The antibody covers a mostly charged surface on large ribosomal subunit protein bL19 from Limosilactobacillus reuteri. An acidic loop near the N-terminus lies beside β-strands that mix acidic and basic side chains with small hydrophobic patches.

Target sequence: MRQNKLIEKITASQLRDDIPEFRAGDTVRVHARIVEGSRERIQMFEGVVIKRHGAGISATYTVRKISNGVGVERTFPVHSPRVDKIDVLRYGRVRRAKLYYLRERTGKATRIAERRRDN

Starting antibody Fv: VH: QVQLVQSGAEVKKPGASVKVSCKAFGYISIHFDIHWVRQAPGQGLEWVGWIRIKNGKTNYAQKFQGRVTMTRDTSISTAYMELSRLRSDDTAVYYCARASRLNTKKTIWGQGTMVTVSS VL: DIQMTQSPSSVSASVGDRVTIACRASESINGDLNWYQQRPGKAPQLLIYATNVLHSGVPSRFSGSGSGTDFTLTINSLQPEDFATYYCQQEYLDTVTFGGGTKLEIK

In silico complex, binder last:
Amino acid sequence: MRQNKLIEKITASQLRDDIPEFRAGDTVRVHARIVEGSRERIQMFEGVVIKRHGAGISATYTVRKISNGVGVERTFPVHSPRVDKIDVLRYGRVRRAKLYYLRERTGKATRIAERRRDN
Amino acid sequence: QVQLVQSGAEVKKPGASVKVSCKAFGYISIHFDIHWVRQAPGQGLEWVGWIRIKNGKTNYAQKFQGRVTMTRDTSISTAYMELSRLRSDDTAVYYCARASRLNTKKTIWGQGTMVTVSS
Amino acid sequence: DIQMTQSPSSVSASVGDRVTIACRASESINGDLNWYQQRPGKAPQLLIYATNVLHSGVPSRFSGSGSGTDFTLTINSLQPEDFATYYCQQEYLDTVTFGGGTKLEIK
């Protein structure tokens, strides 16, 4: 507890408070800033959030997409300075247990019913 | 609730400088940028640049490079834009806007500051 | 700097009409395209971000589309409160550019 409070003070200065509201089932577009030598570019990863886990600086989320017929997943730290932008494109209405079956499915079977944006 | 309040209208002669302030009220995160956007009478919006609150890094539109300086004072939650060597076509309303690269929908605008440059 | 070309510069339309506004970027902006509405005497307000995502509280008659360099804003069933000037705005990487604006006049 005491050690956690000191760590929380240090990590609170590193935590971002501008993270978009999103949860498992939402569709996001993650913009990762890539530095290649002397240049920068944006690498985008767009898909459904299948997991958001952890607390504080160690929190992560996993995004799954279908690329050329193959399921691809990528996990990002929630507070990563290398994530330039997160666009929440659609809000999903699914329970956590339902999201695990998306890893076993592709195509139209992975569509999620859309929920209202302000709920 | 966050509100941006800008300094009052200014009248300047050609060749002078103007410094416009933008004070934030409410919760202010270091993870936001303050953008400056101007609008000449009857004209469109023109981006001047941004300053990153976290570290003071700036990025200016090429048109203003060499004439604009943006600063901030985090102790009083205030950002500044100074434009030098004024000319009559610098007459405009200057807006500040708080924006997050990570989360576009959190953008908030100030009320605008009229700067008039006349001989 | 990325140039944003917006057309038309103005349009006059009646209540109930469908209006389409075009915006073209001088290079690909990866869908980092926002639309702003500005009423006379007011600061601009975000309408659409990420090409086609409606900002909170924006009526469903507004929609955005496009990819790469070519983008559109569409207003279905124009209402009197839609009288305003509309701007596209790119935010690719570290820069921002606005289109020249489209003034929408209700006939």

All structures and effects described here are a structural model's predictions, plausible but untested by experiment. Numbering is sequential along each chain, rather than following an antibody scheme. Each variant is made from the running best, initially the starting antibody, and its replacements are carried forward only where stated.

## Variant 1: light-chain position 50

Light-chain p.Ala50His enlarges a CDR-L2 residue that rests against target Asp87. Predicted binding is reduced. Histidine hydrogen-bonds to target Arg29 and touches target His31 and Asp87, but the antibody shifts and light-chain Val53 leaves target Leu89. The ring probably needs more room than this site offers.

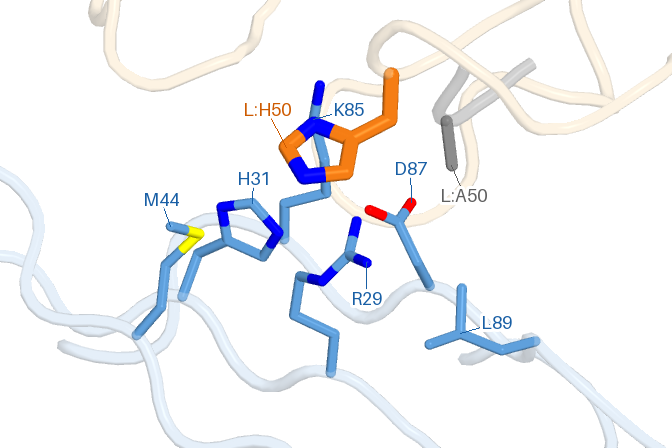
Light-chain p.Ala50His, with the old side chain gray, the new one orange and target residues, including Arg29, His31 and Asp87, blue. Here and below, any dashes link polar atoms that lie close in one sampled model; some don't hold up in repeat predictions, and the text doesn't count them.

## Variant 2: light-chain position 92

Light-chain p.Tyr92Ile replaces a CDR-L3 ring that grazes target Ile42. Predicted binding is essentially unchanged. Isoleucine finds no lasting partner, and a salt bridge to target Lys85 is lost while the heavy chain gains contacts with target Ser13. These changes may cancel out.

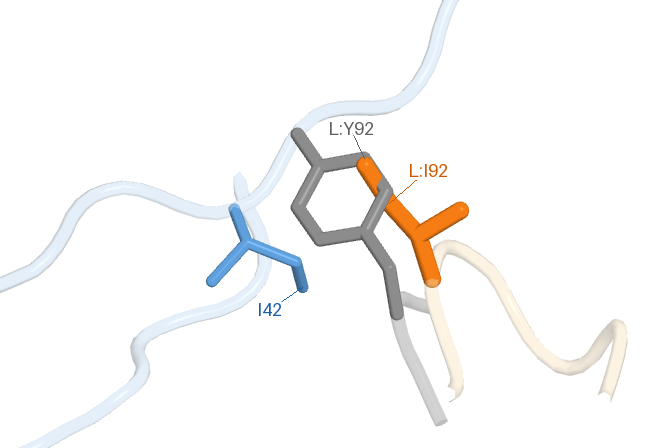
Light-chain p.Tyr92Ile with target Ile42.

## Variant 3: light-chain position 55

In CDR-L2, light-chain p.His55Lys changes a residue that brushes target Arg117. The predicted effect is slightly negative. Lysine holds no steady contact, the antibody shifts, and light-chain Asp94 loses its salt bridge to target Arg33. Positive charge near the target's arginine-rich tail may be unfavorable.

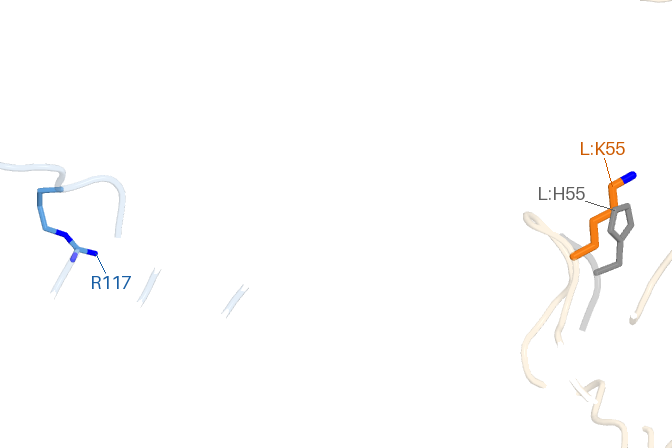
Light-chain p.His55Lys with target Arg117.

## Variant 4: heavy-chain position 31

Heavy-chain p.His31Gln replaces a CDR-H1 histidine that hydrogen-bonds to the backbone of target Leu15 and lies against target Arg16. Predicted binding is reduced, and the model cannot place the antibody reliably. Glutamine can also form hydrogen bonds, so the ring's shape may matter.

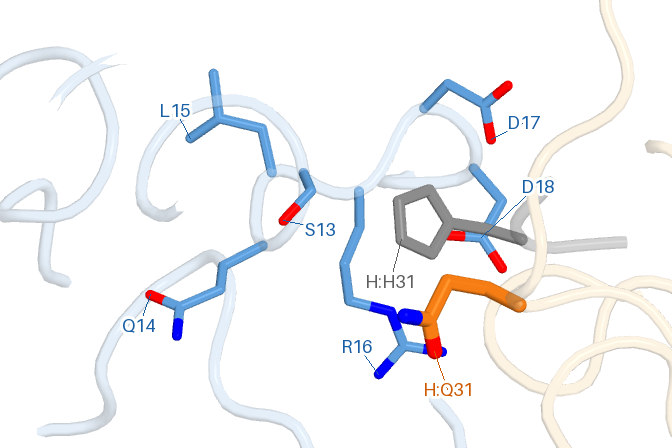
Heavy-chain p.His31Gln with target Ser13 through Asp18.

## Variant 5: heavy-chain 102 and light-chain 54

Heavy-chain p.Leu102Glu is paired with light-chain p.Leu54Gln. The first leucine, in CDR-H3, nestles among target Arg16, Asp18, Ile19, Val83, Lys85 and Ile86, while the second bonds through its backbone to target Arg117. The predicted effect is strongly negative, with no dependable arrangement of the complex. Burying a charge in a partly hydrophobic pocket is the likeliest cause, though neither replacement is tested alone.

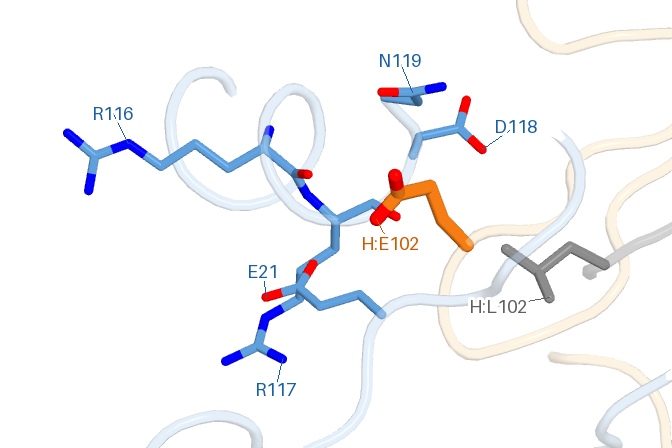
Heavy-chain p.Leu102Glu, with the old binder laid onto the new pose and target Glu21 and Arg116 through Asn119 shown.

## Variant 6: light-chain positions 54 and 93

Light-chain p.Leu54Tyr enlarges the CDR-L2 residue whose backbone bonds to target Arg117, and light-chain p.Leu93Ala trims a CDR-L3 side chain resting on target Ile42. Predicted binding is reduced, and the new contacts are uncertain. Lost hydrophobic packing could be responsible, as could the bulk of tyrosine.

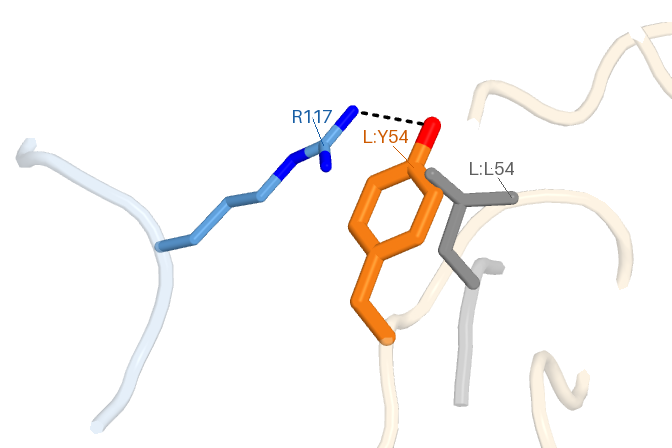
Light-chain p.Leu54Tyr with target Arg117.

## Variant 7: position 32 of both chains

Heavy-chain p.Phe32Tyr adds a hydroxyl to a ring lying against target Asp18. Light-chain p.Asp32Thr removes a CDR-L1 charge that pairs with target Lys85 but sits near the like-charged target Asp87. The predicted effect is about neutral. Tyrosine keeps the packing, while threonine only skims target His31. Relief from repulsion may offset the lost salt bridge.

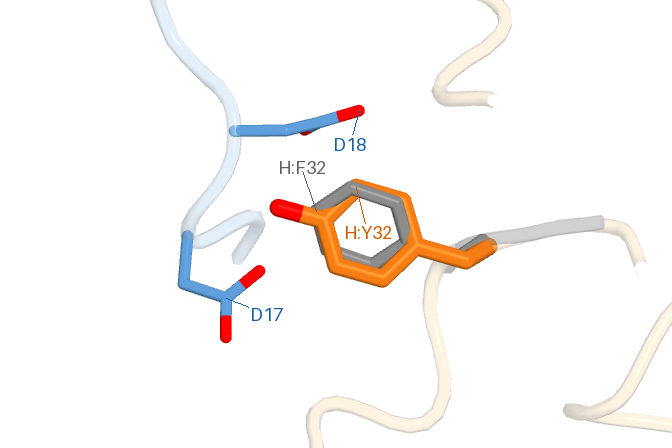
Heavy-chain p.Phe32Tyr with target Asp17 and Asp18.

## Variant 8: heavy-chain 29 and light-chain 50

Heavy-chain p.Ser29Ile replaces a CDR-H1 serine hydrogen-bonded to target Asp17, and light-chain p.Ala50Val adds branching next to target Asp87. Predicted binding is sharply reduced, and no trustworthy placement emerges. Either could contribute, since isoleucine lacks the hydroxyl and valine may crowd its site.

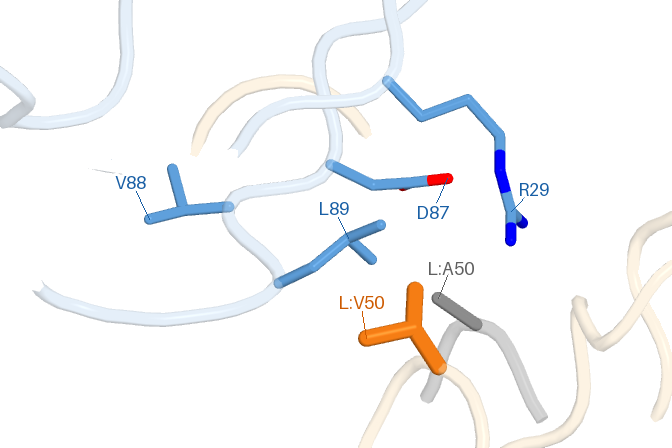
Light-chain p.Ala50Val with target Arg29, Asp87, Val88 and Leu89.

## Variant 9: light-chain position 52

Light-chain p.Asn52Phe changes a CDR-L2 residue with no consistent target contact. Predicted binding is improved, and this variant becomes the running best. Phenylalanine settles against target Leu89, which light-chain Val53 already touches. It probably helps by covering more hydrophobic surface without disturbing other contacts.

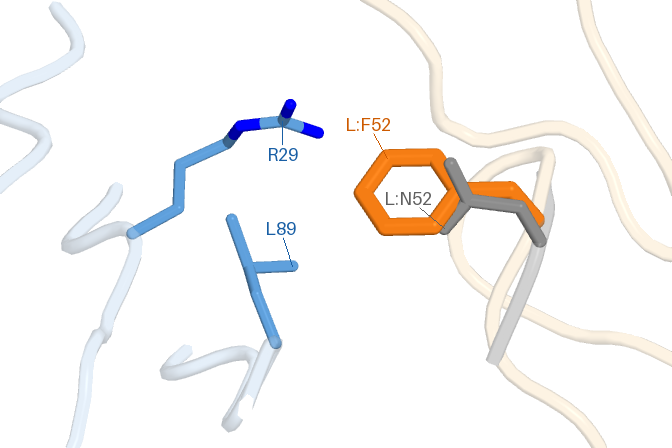
Light-chain p.Asn52Phe with target Arg29 and Leu89.

## Variant 10: heavy-chain 103 and light-chain 30

Heavy-chain p.Asn103Met replaces a CDR-H3 amide that bonds to the backbone of target Asp18 and touches target Pro20. Light-chain p.Asn30Lys adds charge where CDR-L1 meets target Met44. The predicted effect is strongly negative, leaving the antibody's position uncertain. Methionine cannot keep that hydrogen bond, and lysine may suit its hydrophobic neighbor poorly, but their effects cannot be separated.

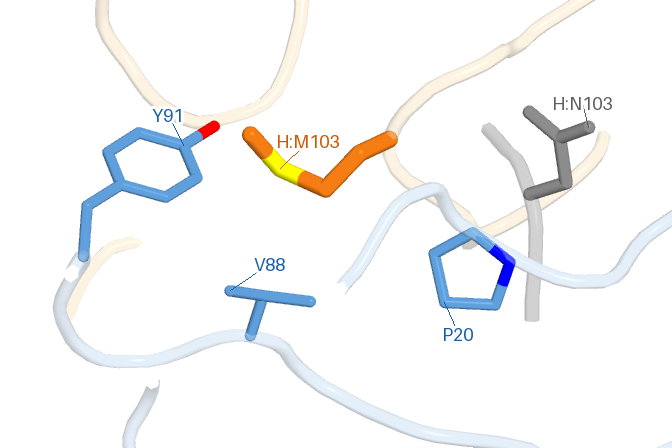
Heavy-chain p.Asn103Met, with the old binder laid onto the new pose and target Pro20, Val88 and Tyr91 shown.

## Variant 11: heavy-chain 101 and light-chain 52

Heavy-chain p.Arg101His replaces a CDR-H3 arginine salt-bridged to target Asp84, though close to target Arg33. Light-chain p.Phe52Tyr adds a hydroxyl to the ring on target Leu89. Predicted binding is greatly reduced, with no reliable contacts to inspect. The mostly uncharged histidine probably forfeits the salt bridge, and tyrosine's polarity may also cost something.

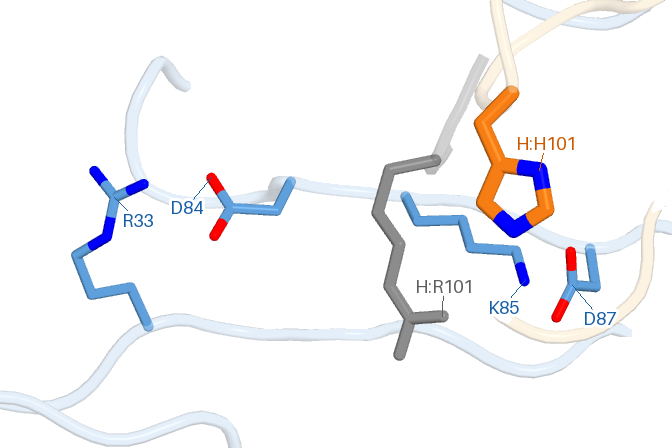
Heavy-chain p.Arg101His with target Arg33, Asp84, Lys85 and Asp87.

## Variant 12: heavy-chain 101 and light-chain 56

Heavy-chain p.Arg101Tyr replaces the same partner of target Asp84, while light-chain p.Ser56Asn alters a CDR-L2 residue grazing target Asp118 and Asn119. The predicted effect is strongly negative, and the complex is poorly defined. Both variants lacking this arginine fare badly, which suggests that its salt bridge matters, although each carries a second replacement.

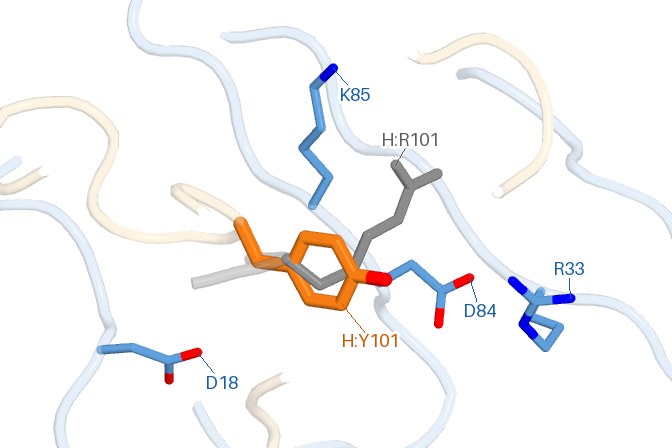
Heavy-chain p.Arg101Tyr with target Asp18, Arg33, Asp84 and Lys85.

## Variant 13: heavy-chain position 29

Heavy-chain p.Ser29His puts a ring in place of the hydroxyl bonded to target Asp17. Predicted binding is reduced. Histidine leans on that aspartate but bonds instead to the backbone of target Leu15, which heavy-chain His31 releases. The new bond thus appears to come at the expense of existing ones.

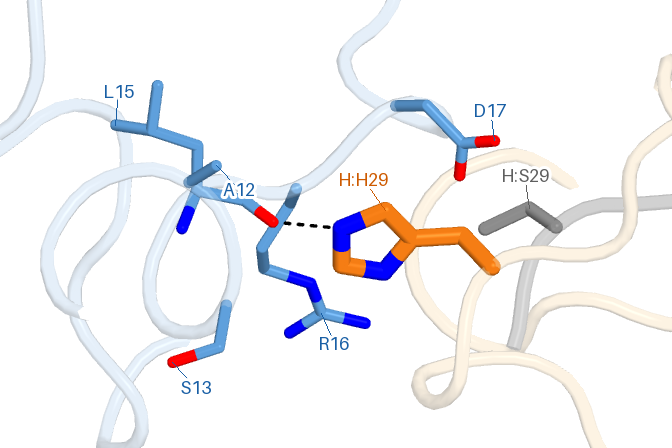
Heavy-chain p.Ser29His with target Leu15, Arg16 and Asp17.

## Variant 14: heavy-chain 105 and light-chain 52

Heavy-chain p.Lys105Ile changes a CDR-H3 residue now only brushing target Tyr91 and Asp118, and light-chain p.Phe52Tyr again modifies the ring on target Leu89. Predicted binding is much reduced, and the model finds no convincing fit. Tyrosine's presence in two large losses makes its hydroxyl a suspect, but isoleucine may also contribute.

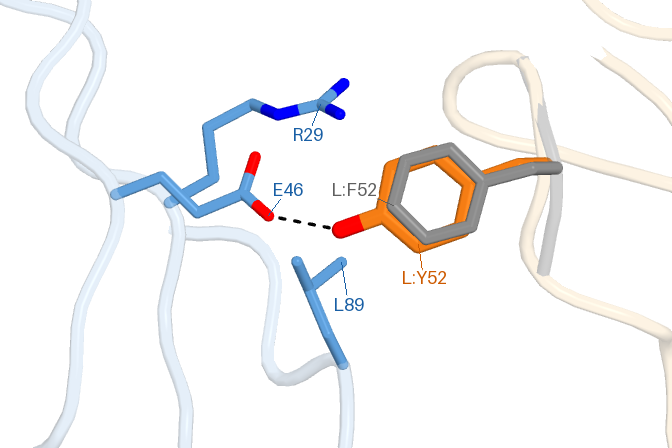
Light-chain p.Phe52Tyr, with the old binder laid onto the new pose and target Arg29, Glu46 and Leu89 shown.

## Variant 15: heavy-chain positions 29 and 102

Heavy-chain p.Ser29Thr adds a methyl to the partner of target Asp17, and heavy-chain p.Leu102Val shortens the side chain lodged between target Ile19 and Ile86. The predicted effect is negative. Threonine keeps its hydrogen bond, but heavy-chain His31 loses its bond to target Leu15. Valine still bonds to the target's backbone but no longer packs against Ile86. An underfilled pocket or a nudged CDR-H1 could explain the decline.

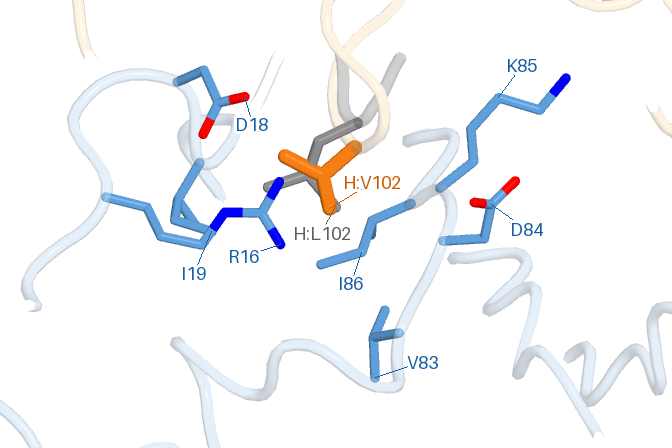
Heavy-chain p.Leu102Val with target residues including Ile19, Val83 and Ile86.

## Variant 16: light-chain positions 30 and 91

Light-chain p.Asn30Gln lengthens the amide touching target Met44, and light-chain p.Glu91Asp shortens a CDR-L3 acid paired with target Lys85. The predicted effect is slightly positive, so both enter the running best. Both interactions persist, while light-chain Tyr49 loses a hydrogen bond to target Arg117. The contacts do not explain the small gain.

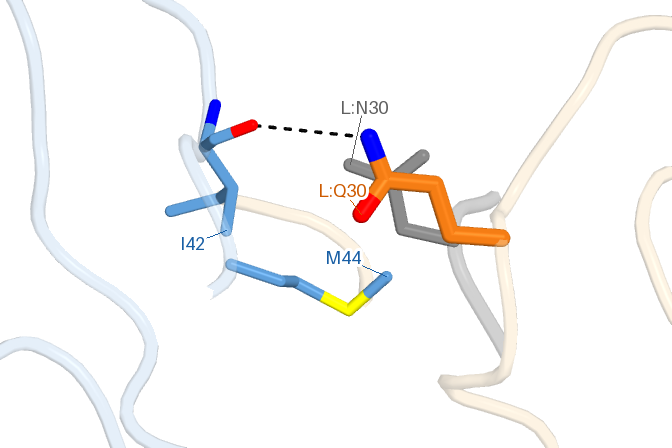
Light-chain p.Asn30Gln with target Ile42 and Met44.

## Variant 17: heavy-chain 105 and light-chain 32

Heavy-chain p.Lys105Glu reverses a charge that now has no stable target partner. Light-chain p.Asp32Ser removes the acid that pairs with target Lys85 near target Asp87. Predicted binding is improved, and both are carried forward. Serine hydrogen-bonds to that lysine, plausibly keeping an interaction without the repulsion, which threonine did not manage. Glutamate makes no steady contact but may suit the target's overall positive charge, so either replacement could account for the gain.

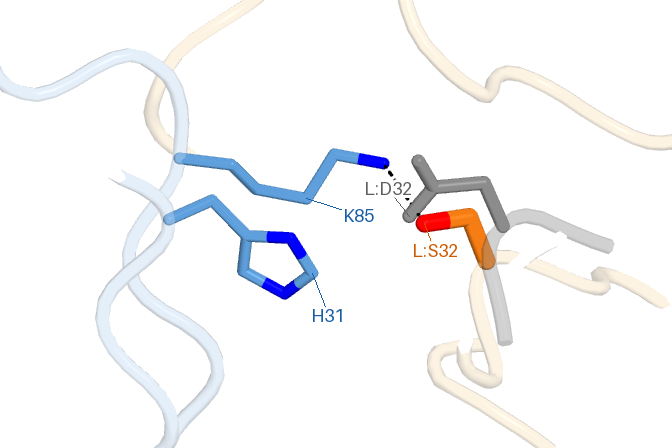
Light-chain p.Asp32Ser with target His31 and Lys85.

## Variant 18: heavy-chain position 52

Heavy-chain p.Arg52Lys changes a CDR-H2 residue with no persistent target contact. Predicted binding is about unchanged. Lysine also stays unengaged, and a few contacts shift elsewhere. Keeping the charge at a peripheral position probably leaves little to gain or lose.

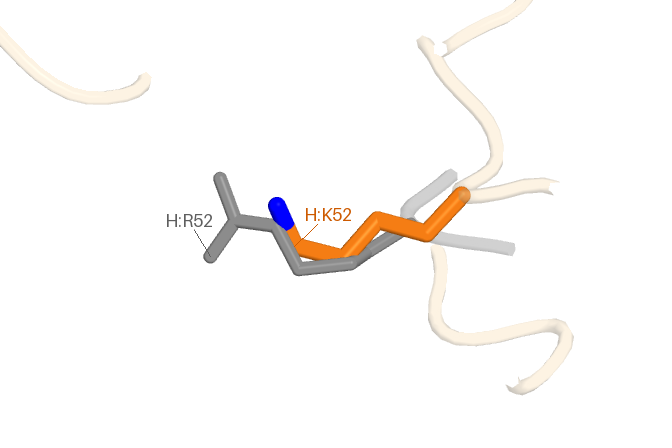
Heavy-chain p.Arg52Lys, with no target residue near enough to draw.

## Variant 19: light-chain positions 30 and 94

Light-chain p.Gln30Ser shortens a residue now loosely touching target Arg29, His31, Ile42 and Met44. Light-chain p.Asp94Asn neutralizes a CDR-L3 acid salt-bridged to target Arg33 and close to target Glu40. The predicted effect is negative. Serine rests on target Met44, but asparagine finds no lasting partner, the antibody shifts, and heavy-chain Leu102 loses its packing against target Ile86. The missing salt bridge is a plausible cause, though it is not isolated.

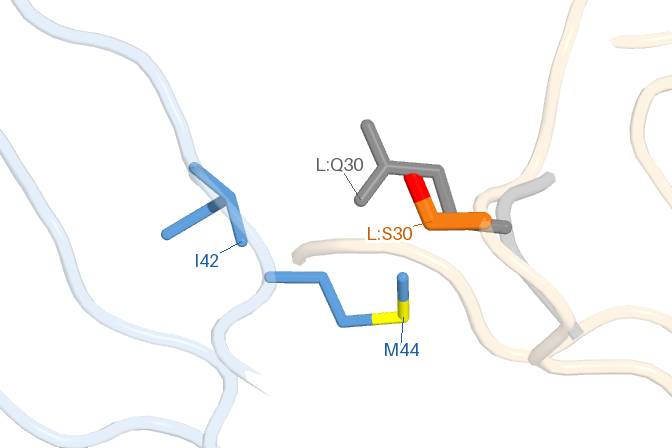
Light-chain p.Gln30Ser with target Ile42 and Met44.

## The final design and the target's preferences

The overall best is variant 17, which carries heavy-chain p.Lys105Glu and light-chain p.Asn30Gln, p.Asp32Ser, p.Asn52Phe and p.Glu91Asp. Its predicted binding is greatly improved over the start, and its modelled interface is moderately confident.

Final sequence: VH: QVQLVQSGAEVKKPGASVKVSCKAFGYISIHFDIHWVRQAPGQGLEWVGWIRIKNGKTNYAQKFQGRVTMTRDTSISTAYMELSRLRSDDTAVYYCARASRLNTEKTIWGQGTMVTVSS VL: DIQMTQSPSSVSASVGDRVTIACRASESIQGSLNWYQQRPGKAPQLLIYATFVLHSGVPSRFSGSGSGTDFTLTINSLQPEDFATYYCQQDYLDTVTFGGGTKLEIK

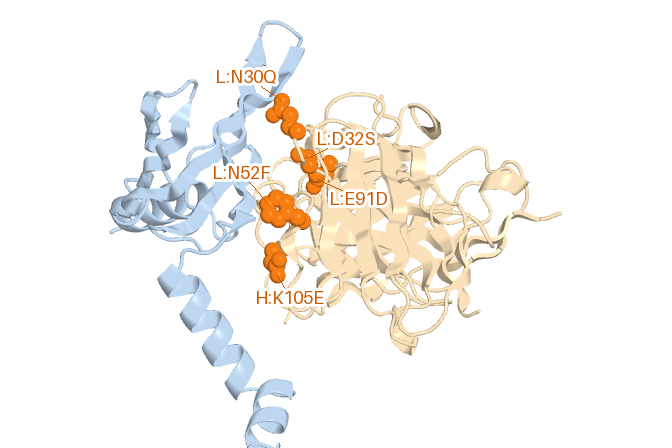
The final complex, with the target pale blue, the binder pale orange and side chains that differ from the start as orange spheres.

On the heavy-chain side, the predictions favor preserving the core. In CDR-H3, Leu102 fills the pocket between the target's loop and strand, Arg101 pairs with target Asp84, and the polar Ser100 and Asn103 bond to target Asp18. In CDR-H1, the small hydroxyl of Ser29 and the ring of His31 hold the same target loop.

On the light-chain side, they favor a hydrophobic phenylalanine at 52 against target Leu89, the only gain traced to a single replacement. They also favor a small residue at 50 and, on evidence from paired replacements, an amide at 30, serine at 32, leucine at 93, and acids at 91 and 94 facing target Lys85 and Arg33.

The predictions argue against bulk at heavy-chain 29 or light-chain 50. With less certain attribution, they also argue against charging or shortening heavy-chain Leu102, adding a hydroxyl to light-chain Phe52, or giving up the salt bridges to target Asp84 and Arg33.